The target is a YD repeat-containing protein from Glycomycetaceae, with this sequence: MTWTWHFTDASGEPVEAPEGGDHSNQGDAESWLGEIWRDLAEEGAVMAILKEDDRTEYEMPLTSPE

The starting binder is an antibody Fv: VH: QVQLVQSGAEVKKPGASVKVSCKAFGYTFTLRDIHWVRQAPGQGLEWVGWIYPKDGETNYAQKFQGRVTMTRDTSISTAYMELSRLRSDDTAVYYCARGDGFINRFDIWGQGTMVTVSS VL: DIQMTQSPSSVSASVGDRVTIACRASESVDDQLNWYQQRPGKAPQLLIYAAYSLYSGVPSRFSGSGSGTDFTLTINSLQPEDFATYYCQQGYSYPTTFGGGTKLEIK

In silico complex, binder last:
């Protein structure tokens, strides 16, 4: 089972994740994103989608602190 | 192992200030928000604000604007919360907690610091 | 601000029982709803995040459900160590806010 993150911009186009986006469990995937999400948001990502293989676990907006 | 260790209990008089410290171990301090959450005796949890240690950016709950200051020292992996013009209803246990801003979950908590404001 | 309302405020149950705790948000928080356990004299500990995902090391007898405004924490086969107060928390918007708590007493 592989846990992966998928990101899209405001147009719905993919935003490429940095290397290290594949994880063996959900906790590691979420810990990884917790360290880099601001960088992704600054590059235009507005949505983050967590998957276990092909199954979507959840989708959520990336929110810049304002 | 990941841990947050807070400074010891404080007893203060109304009108004083208190500064609570929160030292991080076992992770990259600059990459995760530190949140402050308080709990008055026998009461629920109340969010005070957060600091992002990399750049020092802060966000305070409106209730604490003008009385709270959150800072950090990245050289010793330590966050601070200072609350000024204390009053008796500020008596609470103050927790620091590690967050990730996009989920706003608090996965690691400090042990808490009791601040007692006695009139 | 998004207000979080928990019910019941307290519950007494026996070991082995199934307990449910409700949390309602004043407006939608999507799936950004977390649950914490606080044992007496201790800091809160994360149990469930993103409405239904178990945090690492949490026993499978805990489960979360719901989306939008209505959420439930369920403890199947209650154990003596589950004596604690439980809080929901929305992570959707600032200020992040907590429910008033549900105290679980085991008889």
């Amino acid at each position: 089972m592989t846990w992966t993150w998928h990101f899209t911009d405001a147009s719905g186009e993919p935003v490429e994740a940095p290397e290290g986006g594949d994880h063996s469990n959900q906790g590691d995937a979420e810990s990884w994103l917790g360290e880099i999400w601001r960088d992704l948001a600054e590059e235009g990502a507005v949505m983050a989608i967590l998957k276990e293989d092909d199954r979507t676990e959840y989708e959520m907006p990336l929110t810049s602190p304002e | 192992q990941v841990q947050l260790v807070q400074s010891g209990a404080e007893v203060k008089k109304p009108g004083a200030s208190v500064k609570v410290s929160c030292k991080a171990f076992g992770y990259t301090f600059t990459l995760r928000d530190i949140h402050w959450v308080r709990q008055a005796p026998g009461q629920g949890l109340e969010w005070v604000g957060w600091i992002y240690p990399k750049d020092g950016e802060t966000n305070y709950a409106q209730k604490f604007q003008g009385r709270v200051t959150m800072t950090r020292d990245t050289s010793i992996s330590t966050a601070y919360m200072e609350l000024s013009r204390l009053r008796s209803d500020d008596t609470a246990v103050y927790y620091c907690a590690r967050g990730d801003g996009f989920i706003n979950r608090f996965d690691i908590w400090g042990q808490g610091t009791m601040v007692t404001v006695s009139s | 601000d998004i207000q979080m309302t928990q019910s019941p405020s307290s519950v007494s149950a026996s070991v082995g029982d199934r307990v449910t705790i409700a949390c309602r948000a004043s407006e939608s928080v999507d799936d950004q709803l977390n649950w914490y356990q606080q044992r007496p004299g201790k800091a809160p500990q994360l149990l469930i995040y993103a409405a239904y995902s178990l945090y690492s090391g949490v026993p499978s007898r805990f489960s979360g459900s719901g989306s939008g405004t209505d959420f439930t924490l369920t403890i199947n086969s209650l154990q003596p160590e589950d004596f604690a107060t439980y809080y929901c928390q929305q992570g959707y918007s600032y200020p992040t806010t907590f429910g008033g708590g549900t105290k679980l007493e085991i008889k």

The site includes a helical surface carrying target Gln26, Glu30, Leu33, Gly34, Glu35, Trp37 and Arg38. Strands contribute Trp5 and Glu57 through Pro61, and loops add Leu62, Pro65 and Glu66.

Binder residues are marked HC for the heavy chain or LC for the light chain, and are numbered sequentially along each. Every structure and outcome here is computed, and none is measured. The starting design, whose placement on the target is uncertain, is our first running best.

## HC Tyr52Glu

Would the HC Tyr52Glu design be a stronger or a weaker candidate for binding the target? Weaker, the prediction says. This mutation in CDR-H2, the second heavy-chain binding loop, trades an aromatic ring for a negative charge. Neither design has a dependable pose, so we cannot trace the loss to a contact.

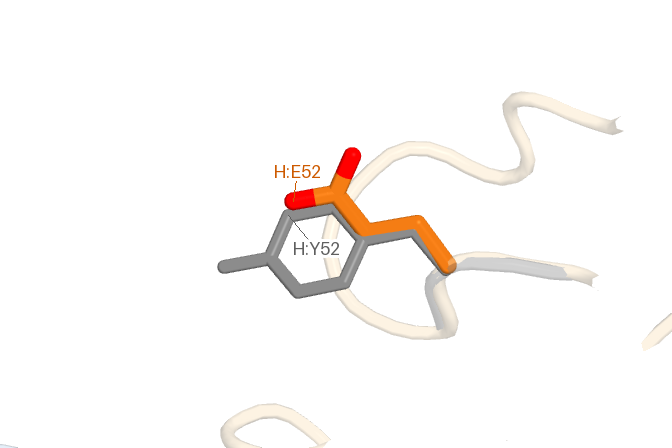
HC Tyr52Glu, with the old binder laid onto the new pose, the old side chain gray and the new one orange; target residues, otherwise blue, are too distant to draw. Dashes in these pictures mark polar contacts in a single prediction; the text follows the consensus of the predictions, so the two can differ.

## HC Leu31Phe

Can you tell me how binding shifts, if at all, with HC Leu31Phe? It is predicted to shift downward. This CDR-H1 side chain stays hydrophobic but becomes larger and flatter. Shape may matter here, although without a settled pose that is only a guess.

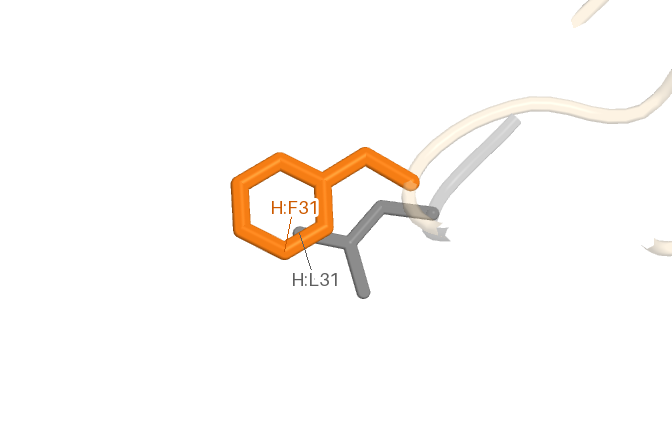
HC Leu31Phe, with the old binder overlaid on the new pose and no target residue near enough to draw.

## HC Tyr52Ile

Tell me plainly: does HC Tyr52Ile help or harm binding? It harms predicted binding. The placement remains uncertain, but a hydrophobic replacement has now fallen short just as a charged one does. That suggests something particular to tyrosine, perhaps its ring or hydroxyl, is useful in CDR-H2.

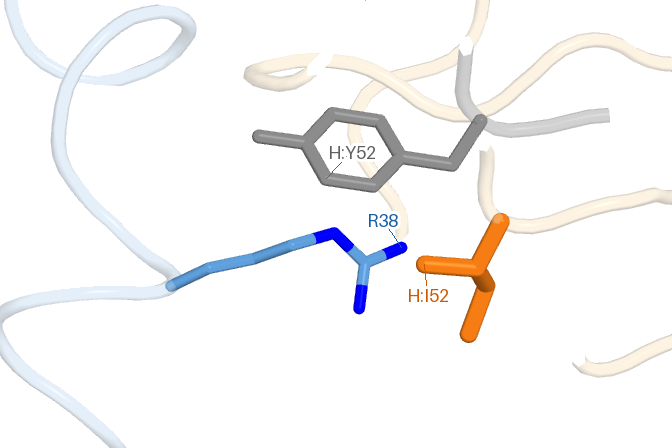
HC Tyr52Ile, shown with target Arg38.

## HC Arg105Gly

With HC Arg105Gly, does the binder become less sticky toward the target? Yes, less sticky, as modelled. Glycine removes a long, positively charged side chain from CDR-H3 and frees the backbone. Either change could be costly, and we have no reliable contacts to tell them apart.

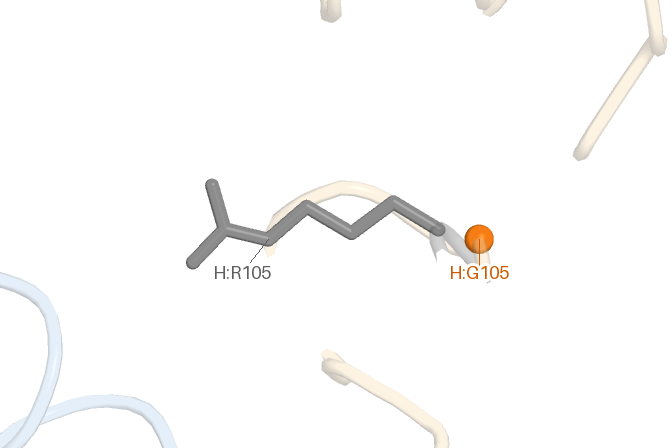
HC Arg105Gly, with the old binder superimposed on the new pose and no target residue within drawing range.

## HC Phe102Trp

Does HC Phe102Trp improve binding, or is it a liability? Neither; it is predicted to be about neutral. This CDR-H3 position seems to tolerate a larger aromatic side chain, but the pose remains unresolved. With no clear gain, we keep phenylalanine.

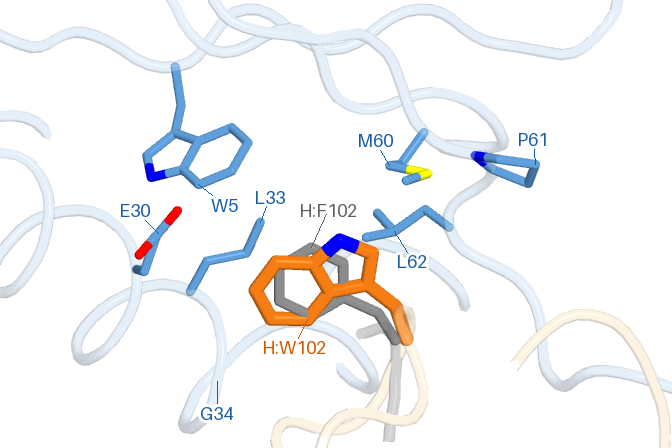
HC Phe102Trp among target Trp5, Glu30, Leu33, Gly34, Met60, Pro61 and Leu62.

## HC Asp33Asn

Would HC Asp33Asn make a stronger or a weaker candidate? Weaker, it seems from the prediction. Asparagine keeps roughly the shape of this CDR-H1 aspartate while removing its charge. We can infer that the charge is useful, though neither design is placed well enough to identify a partner.

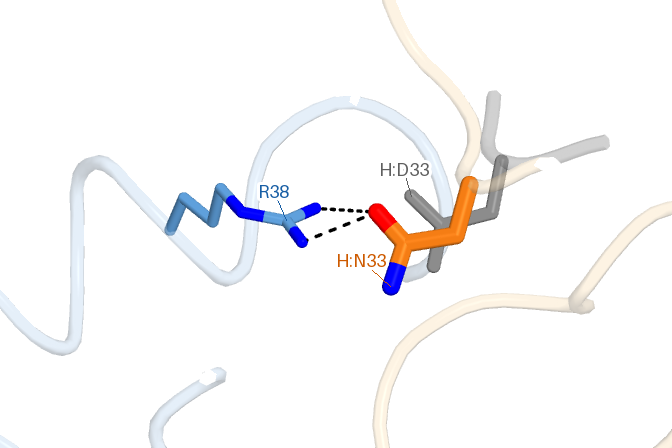
HC Asp33Asn, shown with target Arg38.

## HC Leu31Lys

How does binding shift, if at all, with HC Leu31Lys? The computed shift is downward. Lysine puts a flexible, positively charged side chain into CDR-H1. That might look attractive against a site with several glutamates, but opposite charges help most when they meet, and no trustworthy pose shows such a meeting.

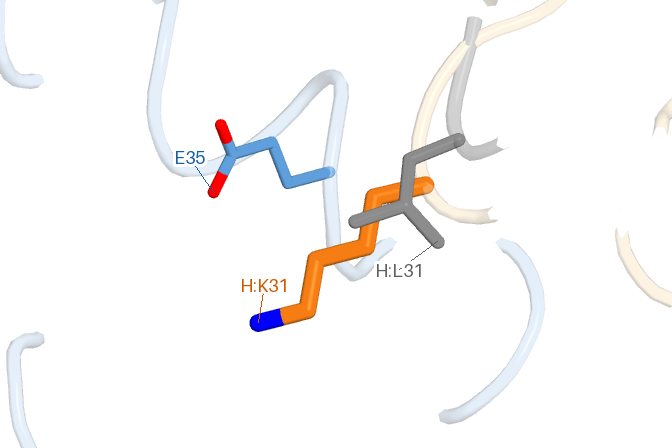
HC Leu31Lys, shown with target Glu35.

## HC Leu31Asn

Does HC Leu31Asn help or harm? It is expected to harm binding. Again there are no firm contacts to read. Aromatic, charged and small polar replacements all trail leucine, which suggests a preference for its moderate size and aliphatic character. The starting design is still the running best.

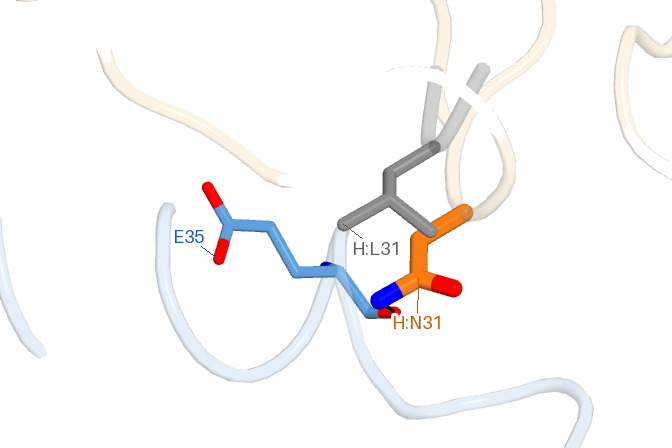
HC Leu31Asn, drawn with target Glu35.

## LC Asp31Ile

With LC Asp31Ile, does the binder become less sticky? No, it is predicted to become stickier, and this design becomes the running best. We now have a credible pose, in which the new CDR-L1 isoleucine rests against target Tyr58 and Met60.

An aromatic ring and a methionine offer a largely nonpolar surface. Aspartate would have to shed water to lie there, whereas isoleucine is readily buried, which plausibly explains the gain.

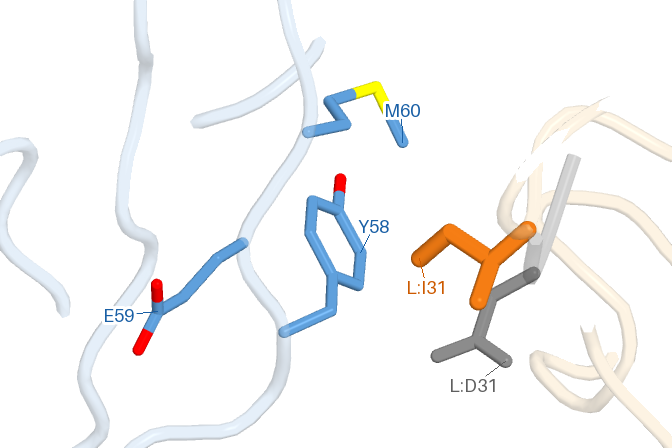
LC Asp31Ile with target Tyr58, Glu59 and Met60.

## LC Ala50Leu

Is LC Ala50Leu an improvement or a liability? Neither; predicted binding is about the same. Alanine in CDR-L2 already touches target Tyr58, and leucine reaches target Met60 as well. Meanwhile, LC Ile31 loses its own contact with that methionine. The gain and the loss may cancel, and alanine stays.

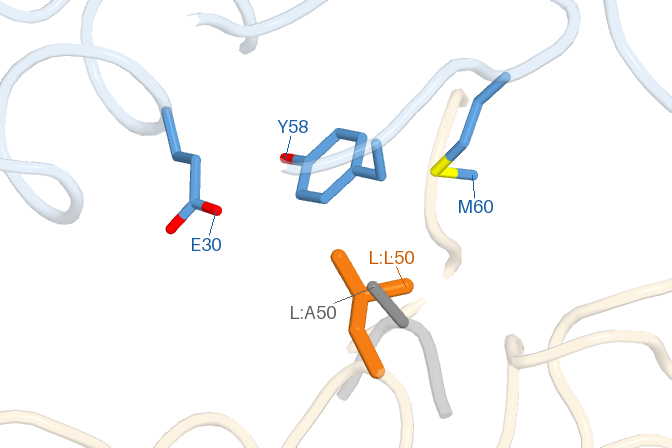
LC Ala50Leu with target Glu30, Tyr58 and Met60.

## LC Tyr94Leu

Would the LC Tyr94Leu design be a stronger or a weaker candidate? Neither; it looks roughly equivalent in the prediction. This CDR-L3 tyrosine only grazes target Glu66, and leucine makes no lasting contact. There seems to be little to lose here in the running best, which stays unchanged.

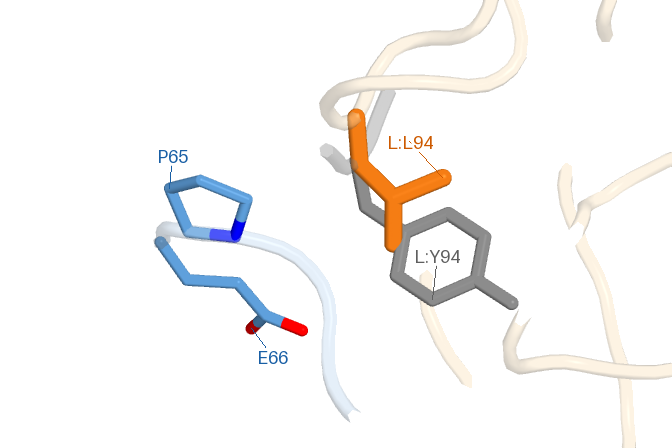
LC Tyr94Leu with target Pro65 and Glu66.

## LC Tyr94Met

Can you say how binding shifts, if at all, with LC Tyr94Met? As computed, it hardly shifts. Methionine is more flexible than leucine, yet it too gives up the faint touch on target Glu66 without finding a steady partner. We keep tyrosine.

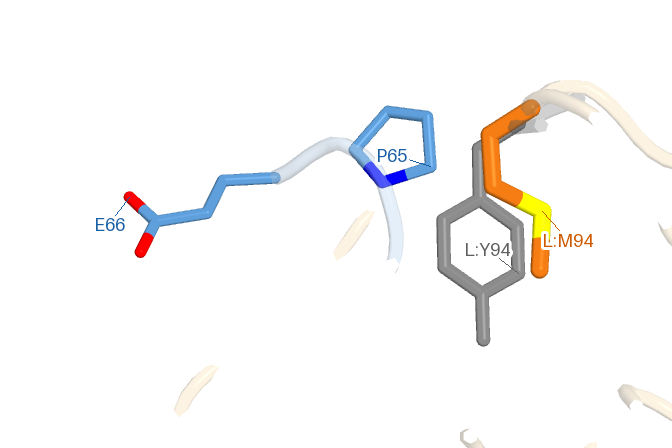
LC Tyr94Met, drawn with target Pro65 and Glu66.

## LC Tyr49Thr

Plainly, does LC Tyr49Thr help or harm binding? It helps, by prediction, and the mutation joins the running best. The tyrosine, a framework residue beside CDR-L2, lies against target Glu30 and hydrogen-bonds to it. Threonine gives that up and merely brushes target Tyr58.

Now look at the rest of the interface. LC Tyr52 gains packing against target Tyr58, LC Ser53 gains a hydrogen bond to target Glu57, and HC Asn104 meets target Pro65, although LC Ile31 leaves target Tyr58. The smaller side chain may let CDR-L2 settle against the strand. A residue can make a respectable contact while apparently keeping its neighbors from making better ones.

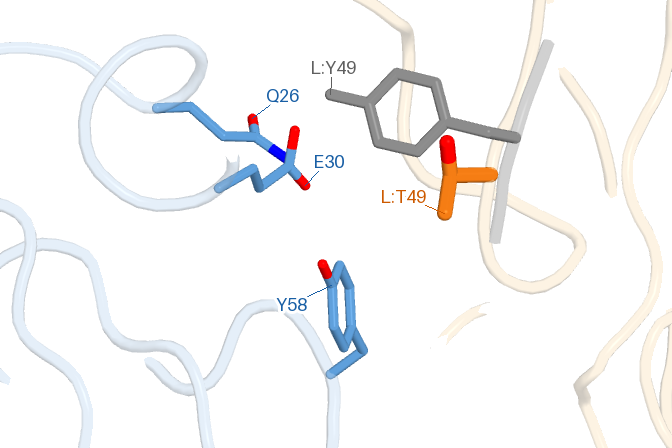
LC Tyr49Thr with target Gln26, Glu30 and Tyr58.

## LC Thr96Phe

Does LC Thr96Phe leave the binder less sticky toward the target? No, the modelled binder is stickier, and we carry this design forward as the running best. Threonine in CDR-L3 has no steady contact, whereas phenylalanine reaches target Pro65. Aromatic faces pack well against proline rings, so this is a likely source of the gain.

Elsewhere, HC Phe102 adds contact with target Gly34, while HC Asn104 leaves target Pro65 and LC Ile31 leaves target Met60. The benefit may therefore include a wider adjustment of the fit.

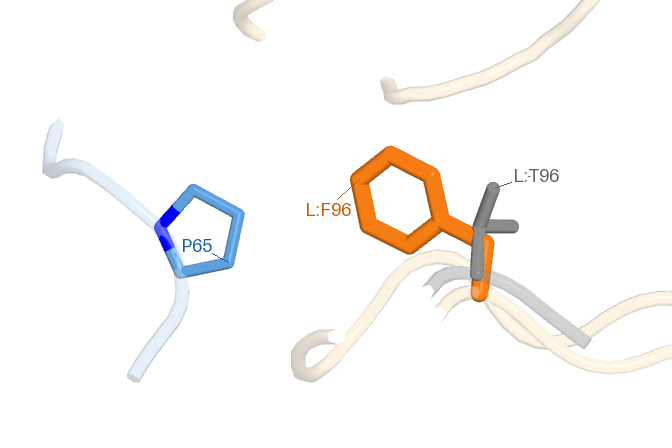
LC Thr96Phe with target Pro65.

## LC Tyr94Asn

Does LC Tyr94Asn improve binding, or is it a liability? It is a predicted liability, so tyrosine stays. In the running best, this tyrosine now lies against target Pro65. Asparagine makes no stable contact, and LC Phe96 loses the proline too. A new backbone hydrogen bond from HC Asp100 to target Trp37 apparently fails to compensate.

Recall that leucine and methionine are neutral in a design where the tyrosine hardly reaches the target. The position may matter more now, or polar asparagine may simply suit it less. These comparisons cannot separate the two explanations.

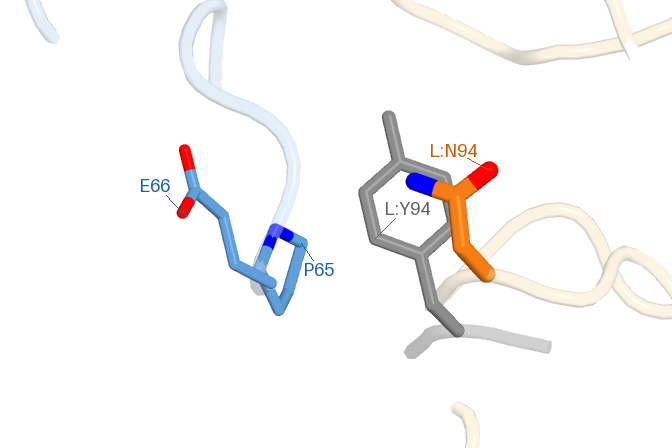
LC Tyr94Asn with target Pro65 and Glu66.

## LC Ala50Leu on the running best

With LC Tyr49Thr/Thr96Phe now in place, would LC Ala50Leu make a stronger or a weaker candidate? Weaker, according to the prediction, and we keep alanine. As before, leucine retains target Tyr58 and adds target Met60, but this time it is LC Gln32 that loses the methionine.

In both settings, leucine seems to take over a surface that a neighbor already covers. The exchange may cost more here, though the contacts alone do not say why.

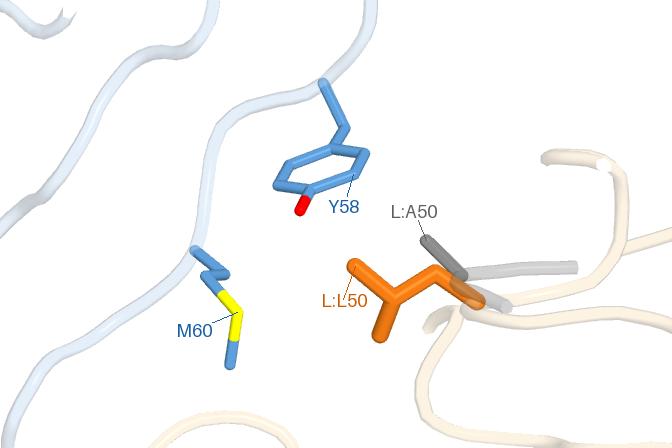
LC Ala50Leu with target Tyr58 and Met60.

## HC Arg105Asn

How does binding shift, if at all, with HC Arg105Asn? Predicted binding falls sharply, and arginine stays. This CDR-H3 arginine forms a salt bridge with target Glu30, while the shorter, neutral asparagine holds no steady contact. HC Phe102 also loses target Leu62, although LC Ile31 regains target Tyr58.

The lost charge pair is the likeliest cause. That reading also fits the earlier decline with glycine, which likewise lacks both the reach and the charge.

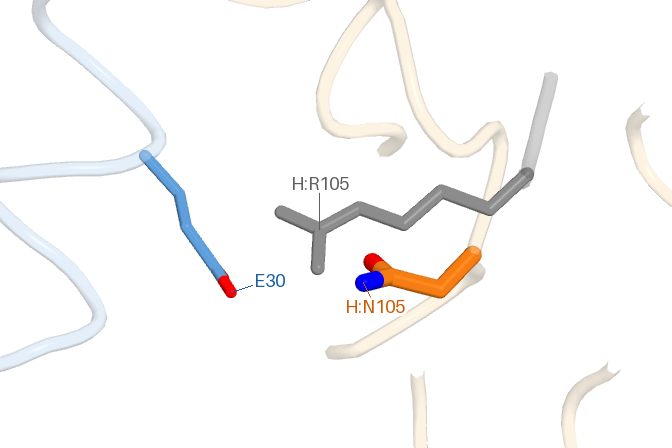
HC Arg105Asn with target Glu30.

## What the target asks of a binder

The best design overall carries LC Asp31Ile/Tyr49Thr/Thr96Phe and is predicted to bind far better than the start, with moderate confidence in its modelled interface.

Its sequence is: VH: QVQLVQSGAEVKKPGASVKVSCKAFGYTFTLRDIHWVRQAPGQGLEWVGWIYPKDGETNYAQKFQGRVTMTRDTSISTAYMELSRLRSDDTAVYYCARGDGFINRFDIWGQGTMVTVSS VL: DIQMTQSPSSVSASVGDRVTIACRASESVDIQLNWYQQRPGKAPQLLITAAYSLYSGVPSRFSGSGSGTDFTLTINSLQPEDFATYYCQQGYSYPFTFGGGTKLEIK

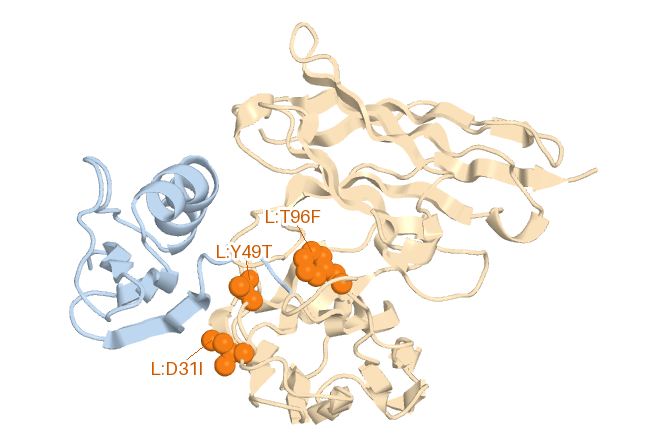
The whole final complex, with the target pale blue, the binder pale orange and the side chains that differ from the start as orange spheres.

On the helical surface, the predictions favor matched charges: HC Arg105 for target Glu30, and HC Asp33 for target Arg38. They also favor tyrosine at HC 52, against that same arginine, and leucine at HC 31, which joins HC Arg32 against target Glu35. HC 102 suits an aromatic side chain, with phenylalanine nestling among target Trp5, Leu33, Gly34, Trp37, Met60 and Leu62.

Along the strand, HC Ile103 and LC Gln32 cover target Met60. Small residues are favored at LC 49 and 50, probably leaving room for LC Tyr52 to hydrogen-bond to the backbone of target Glu57, and LC Ser53 to target Gln26 and Glu57. Isoleucine is preferred to aspartate at LC 31, though it keeps no steady contact in the final design. At target Pro65, the predictions favor the aromatic rings of LC Tyr94 and LC Phe96.

They argue against neutralizing either salt bridge, replacing HC Leu31 or HC Tyr52 with the alternatives tried, adding bulk at LC 49 or 50, and putting a small polar residue at LC 94 once its ring rests on the proline.